# Designing an antibody Fv against a Pandoraea acylphosphatase

Target acylphosphatase: MKSLSSSSPLETVAVRLRGKITGVGYRQAAVREGHLIGVRGWVQALPEGDILAVVQGTPDQVDKMLEWMRHGPPGARVTDFESEIEYTNRRFDRFEQL

Starting Fv: VH: QVQLQESGPGLVKPSETLSLTCTVSGFPMKNINLHWVRQAPGKGLEWLGVITYDGVTAYNTPFTSRLTISVDTSKNQFSLKLSSVTAADTAVYYCARSEYGTFDHWGQGTLVTVSS VL: EIVLTQSPDFQSVTPKEKVTITCRASQSVSSKLHWYQQKPDQSPKLLIKHASTLASGIPSRFSGSGSGTDFTLTINSLEAEDAATYYCQQSKGKLITFGQGTKLEIK

Backbone model:
């Protein structure tokens, strides 16, 4: 019998990104892409234009979402991208724009 | 600005428990991940573990049975306890804060010697 | 566990020469690989974050490259003050790991 892990453990990653990302619908596109990939969490714009996010899913889902976020929708130019494992027991039910 | 300071006894006897405290100042603690890293004399850096302000921990595999990391939010302090020490646990012990995966703030380190 | 293996362990180098230090990860860490410099009796100092981004205040003679499993730290024109031990560190996994270190000395 092949062991299916009870699922790949969920991974939660905190993200901060900067660049030319205002006025291009970045958060709306991120929510759409997050739903397509199947991640949970949130995305938020700060007044100075930085975007913060928390992305939760399987390691593969998280990697795919982060790779998309490095580029964003057409018109976006991400110039700084940082991420870190978030040590948390919190579970998210959806991927939301805050 | 963020300041981290390790404190604790510099000498510990074999088989006893090594106990250290890291005091944090200059930063709201509720968003901090605090890591412990050690370095034996003449050797490399060894990550021991991490704790969040909310008390969630992760420990490096060799230490899971001997290591306890804790937080006391009323004192802005993080603590490390390493049980059943031997001479191999002699090292400089650092506390460090991570920011997006990098260690951008380190304490100055404290030498702990395990000796009879 | 993600093991990081640095090469070389030790290098004696002439000032103004180019120095290359490598770090190989046992599995992909994407770009979540960082470099530190440590001088005797000091805490480590962040040099390069996320494979290739120079940390604040670090001279431009330092650079980093790579992604996935193979990473390189380069010092383009070594200065005497660059004699130190260099460590790579990954942050892809929940368990943080460091390379074993590379010690640079001046001839």
């Amino acid at each position: 019998m092949k062991s299916l892990s009870s699922s790949s453990p969920l991974e939660t990653v905190a993200v901060r990104l900067r660049g030319k990302i205002t006025g291009v619908g970045y958060r709306q596109a991120a929510v759409r892409e997050g739903h397509l990939i199947g991640v949970r969490g949130w995305v938020q714009a700060l007044p100075e234009g930085d975007i913060l996010a928390v992305v939760q899913g399987t390691p593969d889902q998280v990697d795919k979402m982060l790779e998309w976020m490095r580029h964003g929708p057409p018109g976006a130019r991400v110039t700084d991208f940082e991420s870190e494992i978030e040590y948390t027991n919190r579970r998210f039910d959806r991927f939301e724009q805050l | 600005q963020v300041q981290l300071q390790e404190s604790g006894p510099g000498l510990v006897k074999p088989s006893e428990t090594l106990s250290l405290t890291c005091t944090v100042s200059g930063f709201p603690m509720k968003n901090i991940n605090l890591h412990w890293v050690r370095q034996a004399p003449g050797k490399g850096l060894e990550w021991l573990g991490v704790i969040t302000y909310d008390g969630v921990t992760a420990y490096n595999t060799p230490f899971t049975s001997r290591l306890t990391i804790s937080v006391d939010t009323s004192k802005n302090q993080f603590s490390l306890k390493l049980s059943s020490v031997t001479a191999a646990d002699t090292a400089v012990y650092y506390c460090a804060r991570s920011e997006y995966g990098t260690f951008d703030h380190w304490g100055q380190g404290t030498l702990v010697t395990v000796s009879s | 566990e993600i093991v990081l293996t640095q090469s070389p362990d030790f290098q004696s180098v002439t000032p103004k020469e180019k120095v290359t230090i490598t770090c190989r990860a046992s599995q992909s860490v994407s770009s979540k690989l960082h470099w530190y410099q440590q001088k005797p009796d000091q805490s480590p100092k962040l040099l390069i974050k996320h494979a290739s981004t120079l940390a604040s205040g670090i001279p431009s003679r330092f650079s980093g490259s790579g992604s996935g499993t193979d990473f390189t730290l380069t010092i383009n024109s070594l200065e005497a003050e660059d004699a130190a031990t260099y460590y790579c560190q990954q942050s892809k996994g929940k368990l943080i790991t460091f390379g074993q270190g590379t010690k640079l000395e001046i001839k």

The prefixes H: and L: mark the antibody's heavy and light chains, and target residues have no prefix. Numbering is sequential along each chain. All structures and binding outcomes here are computational estimates, and none has been tested by experiment.

The site centers on the strand from Phe81 to Ile85 and the loop after it, which carries Tyr87. Another strand contributes Ala14, Val15 and Arg16, while Asp63 and Arg70 are helical. In the starting design, CDR-H3 lies across the strands, CDR-H2 and CDR-L3 gather around Tyr87, and light-chain lysines pair with Glu82 and Asp63.

## Mutant 1: L:Ser30 to Glu and L:Lys32 to Phe

In CDR-L1, L:Ser30 grazes Arg70 and L:Lys32 hydrogen-bonds to Ser83. The mutant is disfavored by the calculation and is dropped.

L:Glu30 forms a salt bridge with Arg70 but also sits near the negative Asp63. L:Phe32 rests against Leu66 and Ser83, without the hydrogen bond. Charge repulsion, the lost bond or both may outweigh the new contacts.

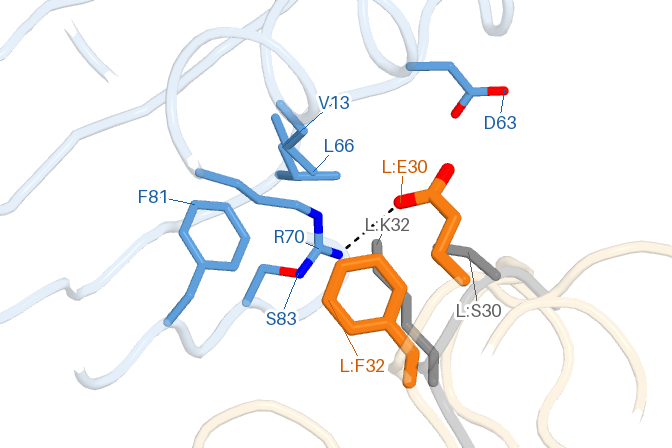
L:Ser30 to Glu and L:Lys32 to Phe near Asp63, Leu66, Arg70 and Ser83, with old side chains gray, new ones orange and target residues blue. In every panel, a dashed line is a polar contact in that particular model; the text goes by what most predictions agree on, which may be fewer bonds.

## Mutant 2: H:Ser98 to Met and L:Lys94 to Arg

H:Ser98 in CDR-H3 hydrogen-bonds to Glu84. L:Lys94 in CDR-L3 lies against Tyr87 and makes a backbone hydrogen bond to it. The mutant is about level by the score, so the starting design stays.

L:Arg94 keeps the lysine's contacts. H:Met98 only brushes Glu84, and H:Asn33 also loses its bond to that residue, suggesting that these bonds are dispensable.

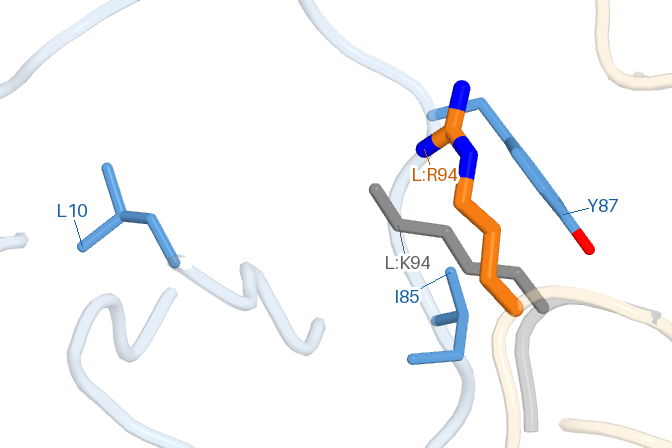
L:Lys94 to Arg beside Leu10, Ile85 and Tyr87.

## Mutant 3: L:Lys94 to Arg

Here the lysine against Tyr87 changes alone. The calculation shows no real preference, and the mutation is not kept.

The packing and backbone bond persist, as expected when one long, positive side chain replaces another. It is therefore unlikely that arginine hides a substantial cost of methionine in mutant 2.

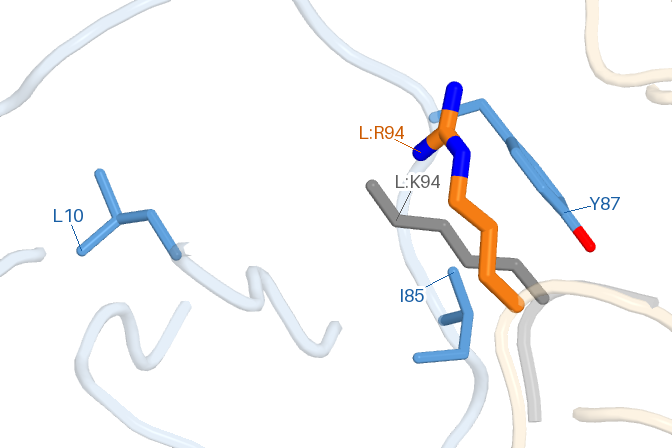
L:Lys94 to Arg, with Leu10, Ile85 and Tyr87 drawn.

## Mutant 4: H:Thr52 to Asp and H:Glu99 to Asp

H:Thr52 in CDR-H2 sits against Tyr87, and H:Glu99 in CDR-H3 has marginal contact with Glu84. The pair is comparable to the starting design by the score and is set aside.

H:Asp99 gains a salt bridge with Arg16 and L:Lys94 reaches Ile85, but H:Asp52 only skims Tyr87 and Thr88. The gains and loss may cancel, or each may matter little.

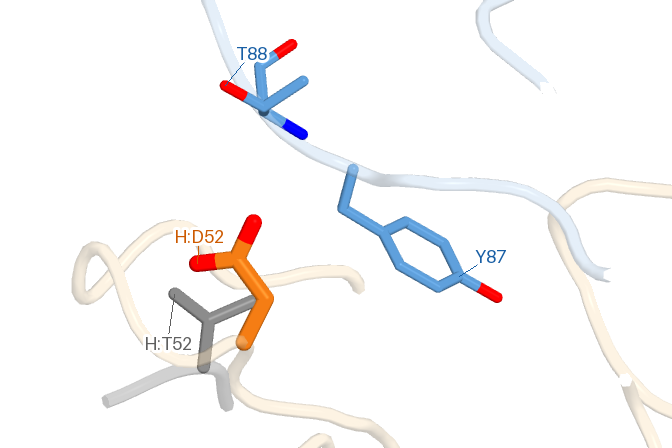
H:Thr52 to Asp next to Tyr87 and Thr88.

## Mutant 5: H:Gly101 to Ile

H:Gly101 in CDR-H3 makes a backbone hydrogen bond to Glu84. Isoleucine is inferior by the score, so glycine stays.

H:Ile101 keeps that bond and presses against Ser83 and Glu84, but Ser83 loses its packing with H:Tyr100 and its bond to L:Lys32. The branched side chain probably crowds its neighbors, displacing contacts worth more than its own.

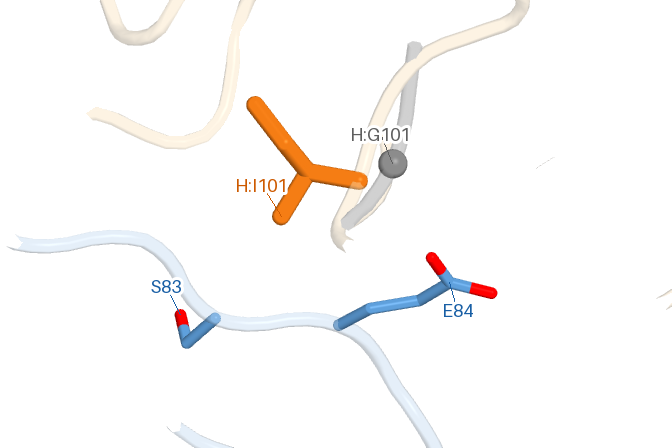
H:Gly101 to Ile beside Ser83 and Glu84.

## Mutant 6: H:Glu99 to Phe and H:Thr102 to Ser

In CDR-H3, H:Glu99 scarcely reaches Glu84, and H:Thr102 has no consistent target contact. The calculation neither favors nor disfavors the pair, which is not retained.

H:Phe99 lies against Arg16, while H:Ser102 remains off the interface. Aromatic rings often pair well with arginine, but that packing brings no evident gain here.

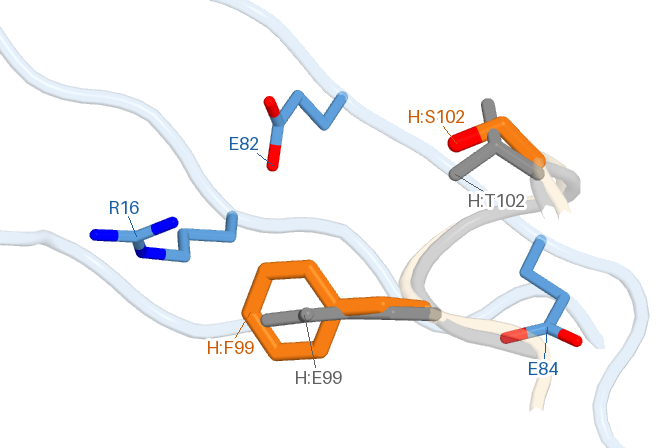
H:Glu99 to Phe and H:Thr102 to Ser, with Arg16, Glu82 and Glu84.

## Mutant 7: H:Val50 to Leu and H:Ser98 to Thr

H:Val50 in CDR-H2 contacts Tyr87, and H:Ser98 hydrogen-bonds to Glu84. The result is a near tie by the score, leaving the starting design in place.

Both conservative replacements preserve their contacts, which probably explains the tie. H:Glu99 also gains a salt bridge to Arg16, as aspartate does in mutant 4, again without a net benefit.

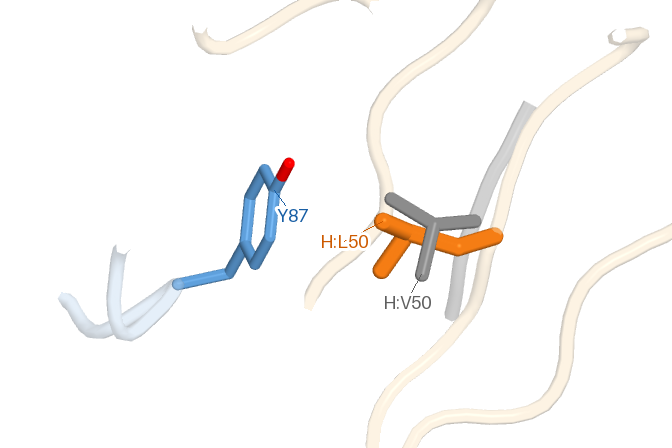
H:Val50 to Leu next to Tyr87.

## Mutant 8: H:Ser98 to Gly

This mutation removes the hydroxyl that bonds to Glu84. The calculation rates it about the same, and serine is retained.

H:Gly98 makes no lasting contact, and the bond from H:Asn33 to Glu84 disappears too. As in mutant 2, these bonds seem to add little, perhaps because water can replace them.

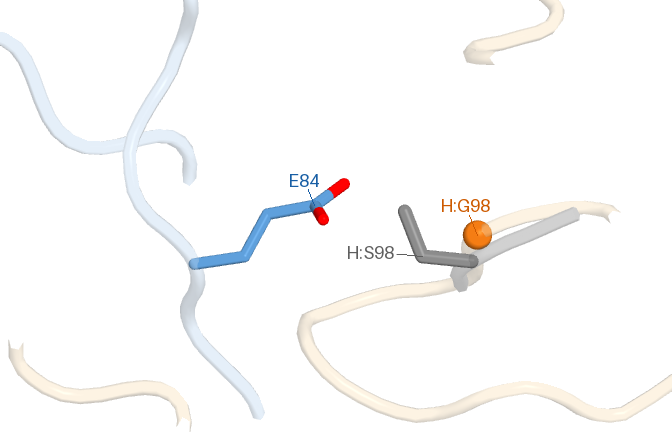
H:Ser98 to Gly near Glu84.

## Mutant 9: H:Glu99 to Tyr

The glutamate at H:99 makes only glancing contact with Glu84. Tyrosine is favored by the calculation, and this mutant becomes the best design so far.

H:Tyr99 hydrogen-bonds to Arg16. Removing a negative charge near Glu84 seems insufficient as an explanation, since phenylalanine does that too, and aspartate reaches Arg16 without a gain. An uncharged ring with a hydrogen-bonding group may be what suits this spot, although both comparisons involve a second mutation.

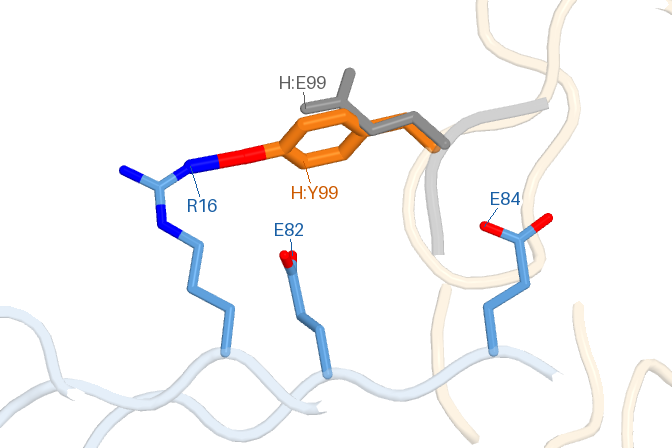
H:Glu99 to Tyr among Arg16, Glu82 and Glu84.

## Mutant 10: H:Val50 to Phe and L:Lys94 to Phe

Both original residues lie against Tyr87. Compared with the H:Tyr99 design, the mutant is strongly disfavored by the calculation and is discarded.

The antibody can no longer be placed reliably, so contacts cannot explain the result. The added rings might overfill the space around Tyr87, but neither can be blamed individually.

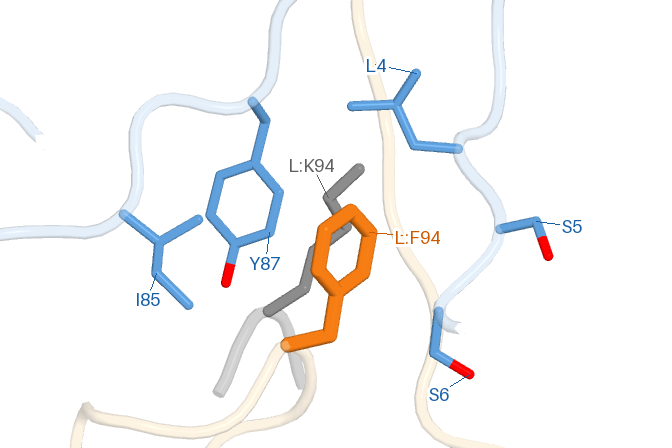
L:Lys94 to Phe, with Leu4, Ser5, Ser6, Ile85 and Tyr87.

## Mutant 11: L:His50 to Glu and L:Gly93 to Trp

In the best design so far, L:His50 in CDR-L2 rests on Glu82, and L:Gly93 in CDR-L3 just reaches Ile85. The pair is inferior by the score and is not carried forward.

L:Glu50 has no stable target contact, possibly because Glu82 repels it, and L:Trp93 meets Pro59. Elsewhere, H:Tyr100 gains contact with Glu84 while H:Ser98 loses its bond there, and L:Lys32 bonds to the Ser83 backbone but approaches the positive Arg70. Either mutation could drive this rearrangement.

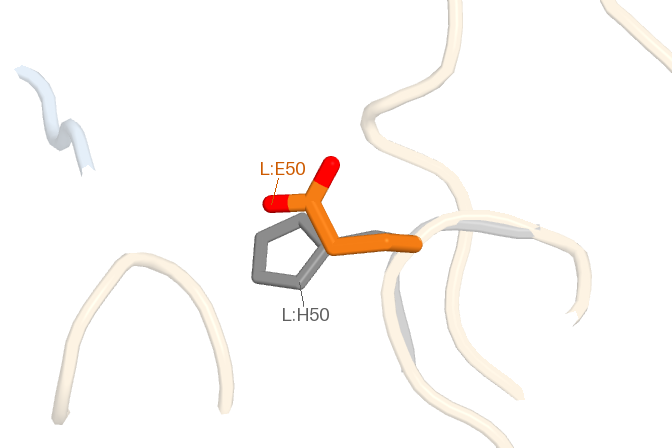
L:His50 to Glu, with the old binder overlaid on the new pose and no target residue near enough to draw.

## Mutant 12: H:Gly101 to Tyr and L:His50 to Lys

H:Gly101 has a backbone bond to Glu84, and L:His50 contacts Glu82. The mutant is far inferior by the score, and both mutations are dropped.

No trustworthy arrangement of the complex emerges. Crowding at H:101 would agree with mutant 5, but the lysine may also contribute.

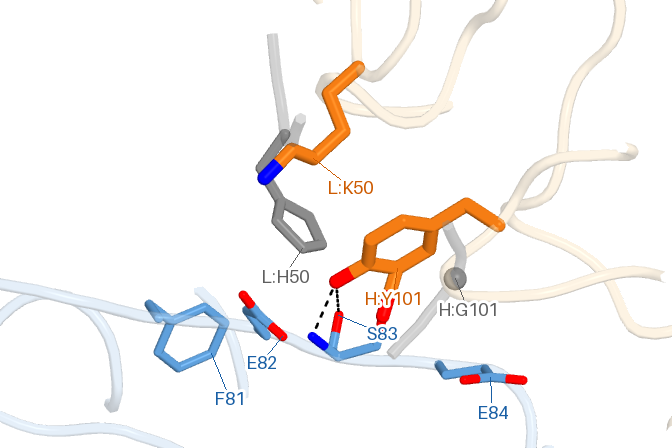
H:Gly101 to Tyr and L:His50 to Lys, with Phe81 through Glu84.

## Mutant 13: H:Tyr100 to Trp and L:Lys94 to Arg

H:Tyr100 in CDR-H3 covers Ala14, Val15, Arg16, Glu82 and Ser83, with a backbone bond to Glu84. L:Lys94 sits against Tyr87. The pair is superior by the score and joins H:Tyr99 in the best design so far.

Both new residues keep their predecessors' contacts. L:His50 regains a hydrogen bond to Glu82, while H:Gly101 loses its backbone bond to Glu84. Because L:Arg94 alone is neutral in the starting design, tryptophan is the likelier source of the gain, perhaps by covering the same patch more fully.

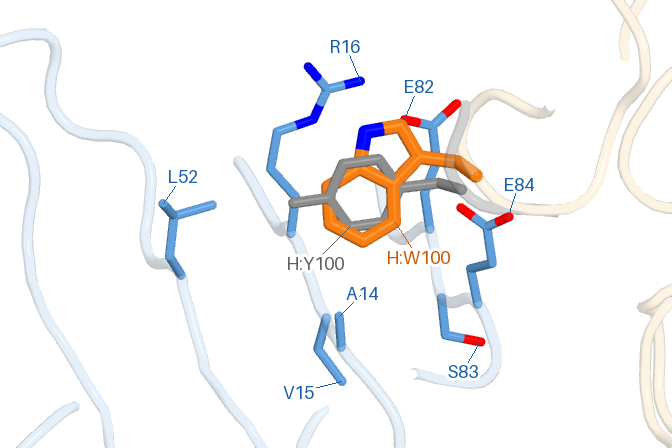
H:Tyr100 to Trp, with Ala14 through Arg16, Leu52 and Glu82 through Glu84.

## Mutant 14: L:Lys32 to Asn and L:His50 to Asn

L:Lys32 hydrogen-bonds to Ser83, while L:His50 both bonds to Glu82 and lies against it. The calculation favors the mutant, making it the best design so far.

L:Asn32 preserves the Ser83 bond, and L:Asn50 has only faint contact with Phe81 and Glu82. The contacts alone do not explain the gain. A neutral amide at L:32 might satisfy Ser83 without placing positive charge near Arg70, but neither mutation is tested separately.

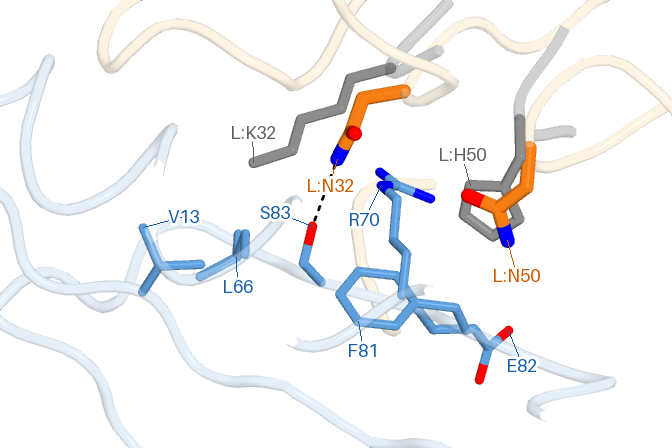
L:Lys32 to Asn and L:His50 to Asn near Arg70, Phe81, Glu82 and Ser83.

## Mutant 15: H:Val50 to Trp and L:Lys92 to Arg

H:Val50 touches Tyr87, and L:Lys92 in CDR-L3 forms a salt bridge with Asp63. The pair is disfavored by the calculation and is left out.

H:Trp50 still contacts Tyr87, and L:Arg92 pairs with Glu11 as well as Asp63, so no lost contact accounts for the decline. A bulky ring at H:50 may fit poorly, as suspected in mutant 10, though arginine could also be responsible.

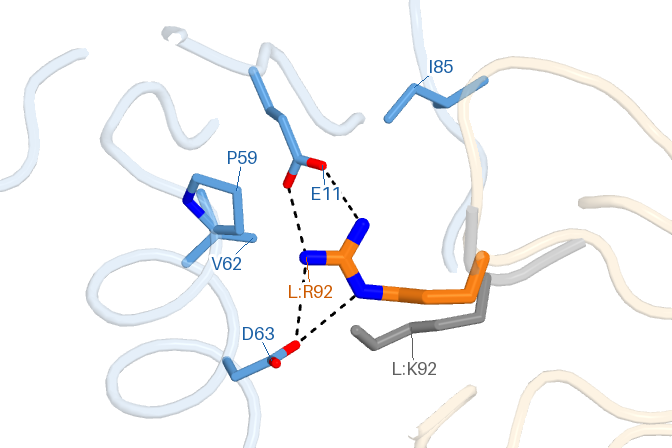
L:Lys92 to Arg among Glu11, Pro59, Val62, Asp63 and Ile85.

## The final design

The best design overall is mutant 14: VH: QVQLQESGPGLVKPSETLSLTCTVSGFPMKNINLHWVRQAPGKGLEWLGVITYDGVTAYNTPFTSRLTISVDTSKNQFSLKLSSVTAADTAVYYCARSYWGTFDHWGQGTLVTVSS VL: EIVLTQSPDFQSVTPKEKVTITCRASQSVSSNLHWYQQKPDQSPKLLIKNASTLASGIPSRFSGSGSGTDFTLTINSLEAEDAATYYCQQSKGRLITFGQGTKLEIK

It carries H:Tyr99, H:Trp100, L:Asn32, L:Asn50 and L:Arg94. It is far superior to the start by the score, and its interface is predicted with confidence. In this model H:Trp100 also reaches Leu52, and L:Ser30 hydrogen-bonds to Arg70.

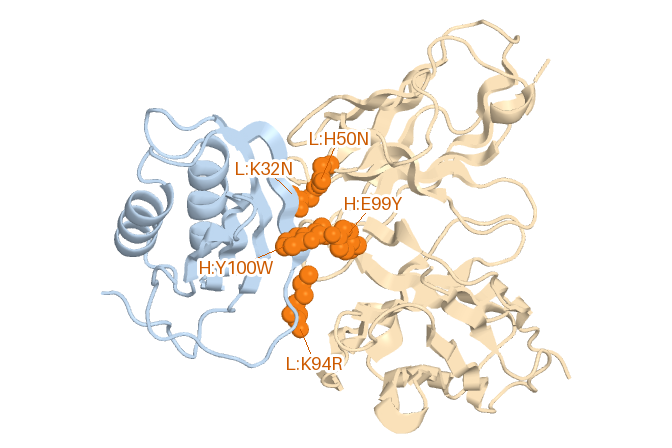
The final complex, with the target pale blue, the binder pale orange and side chains that differ from the start as orange spheres.

## What this target wants from a binder

The predictions favor aromatic CDR-H3 residues over the target's strands: tyrosine at H:99 to hydrogen-bond with Arg16, and a large ring at H:100, probably best as tryptophan, to span Ala14 through Arg16, Glu82 and Ser83. They favor glycine at H:101, whereas H:98 tolerates varied side chains.

Around Tyr87, the favored design keeps the modest side chains of H:Val50, H:Thr52, H:Val56 and H:Ala58, with lysine or arginine at L:94. Its light chain pairs L:Lys49 with Glu82 and L:Lys92 with Asp63. Asparagines at L:32 and L:50 are favored together, preserving the bond to Ser83.

The predictions argue against bulk at H:101. Less certainly, since these mutations come in pairs, they also disfavor aromatic rings around Tyr87, loss of the polar group at L:32, and acidic residues facing Asp63 or Glu82. An added salt bridge does not reliably improve predicted binding at this site.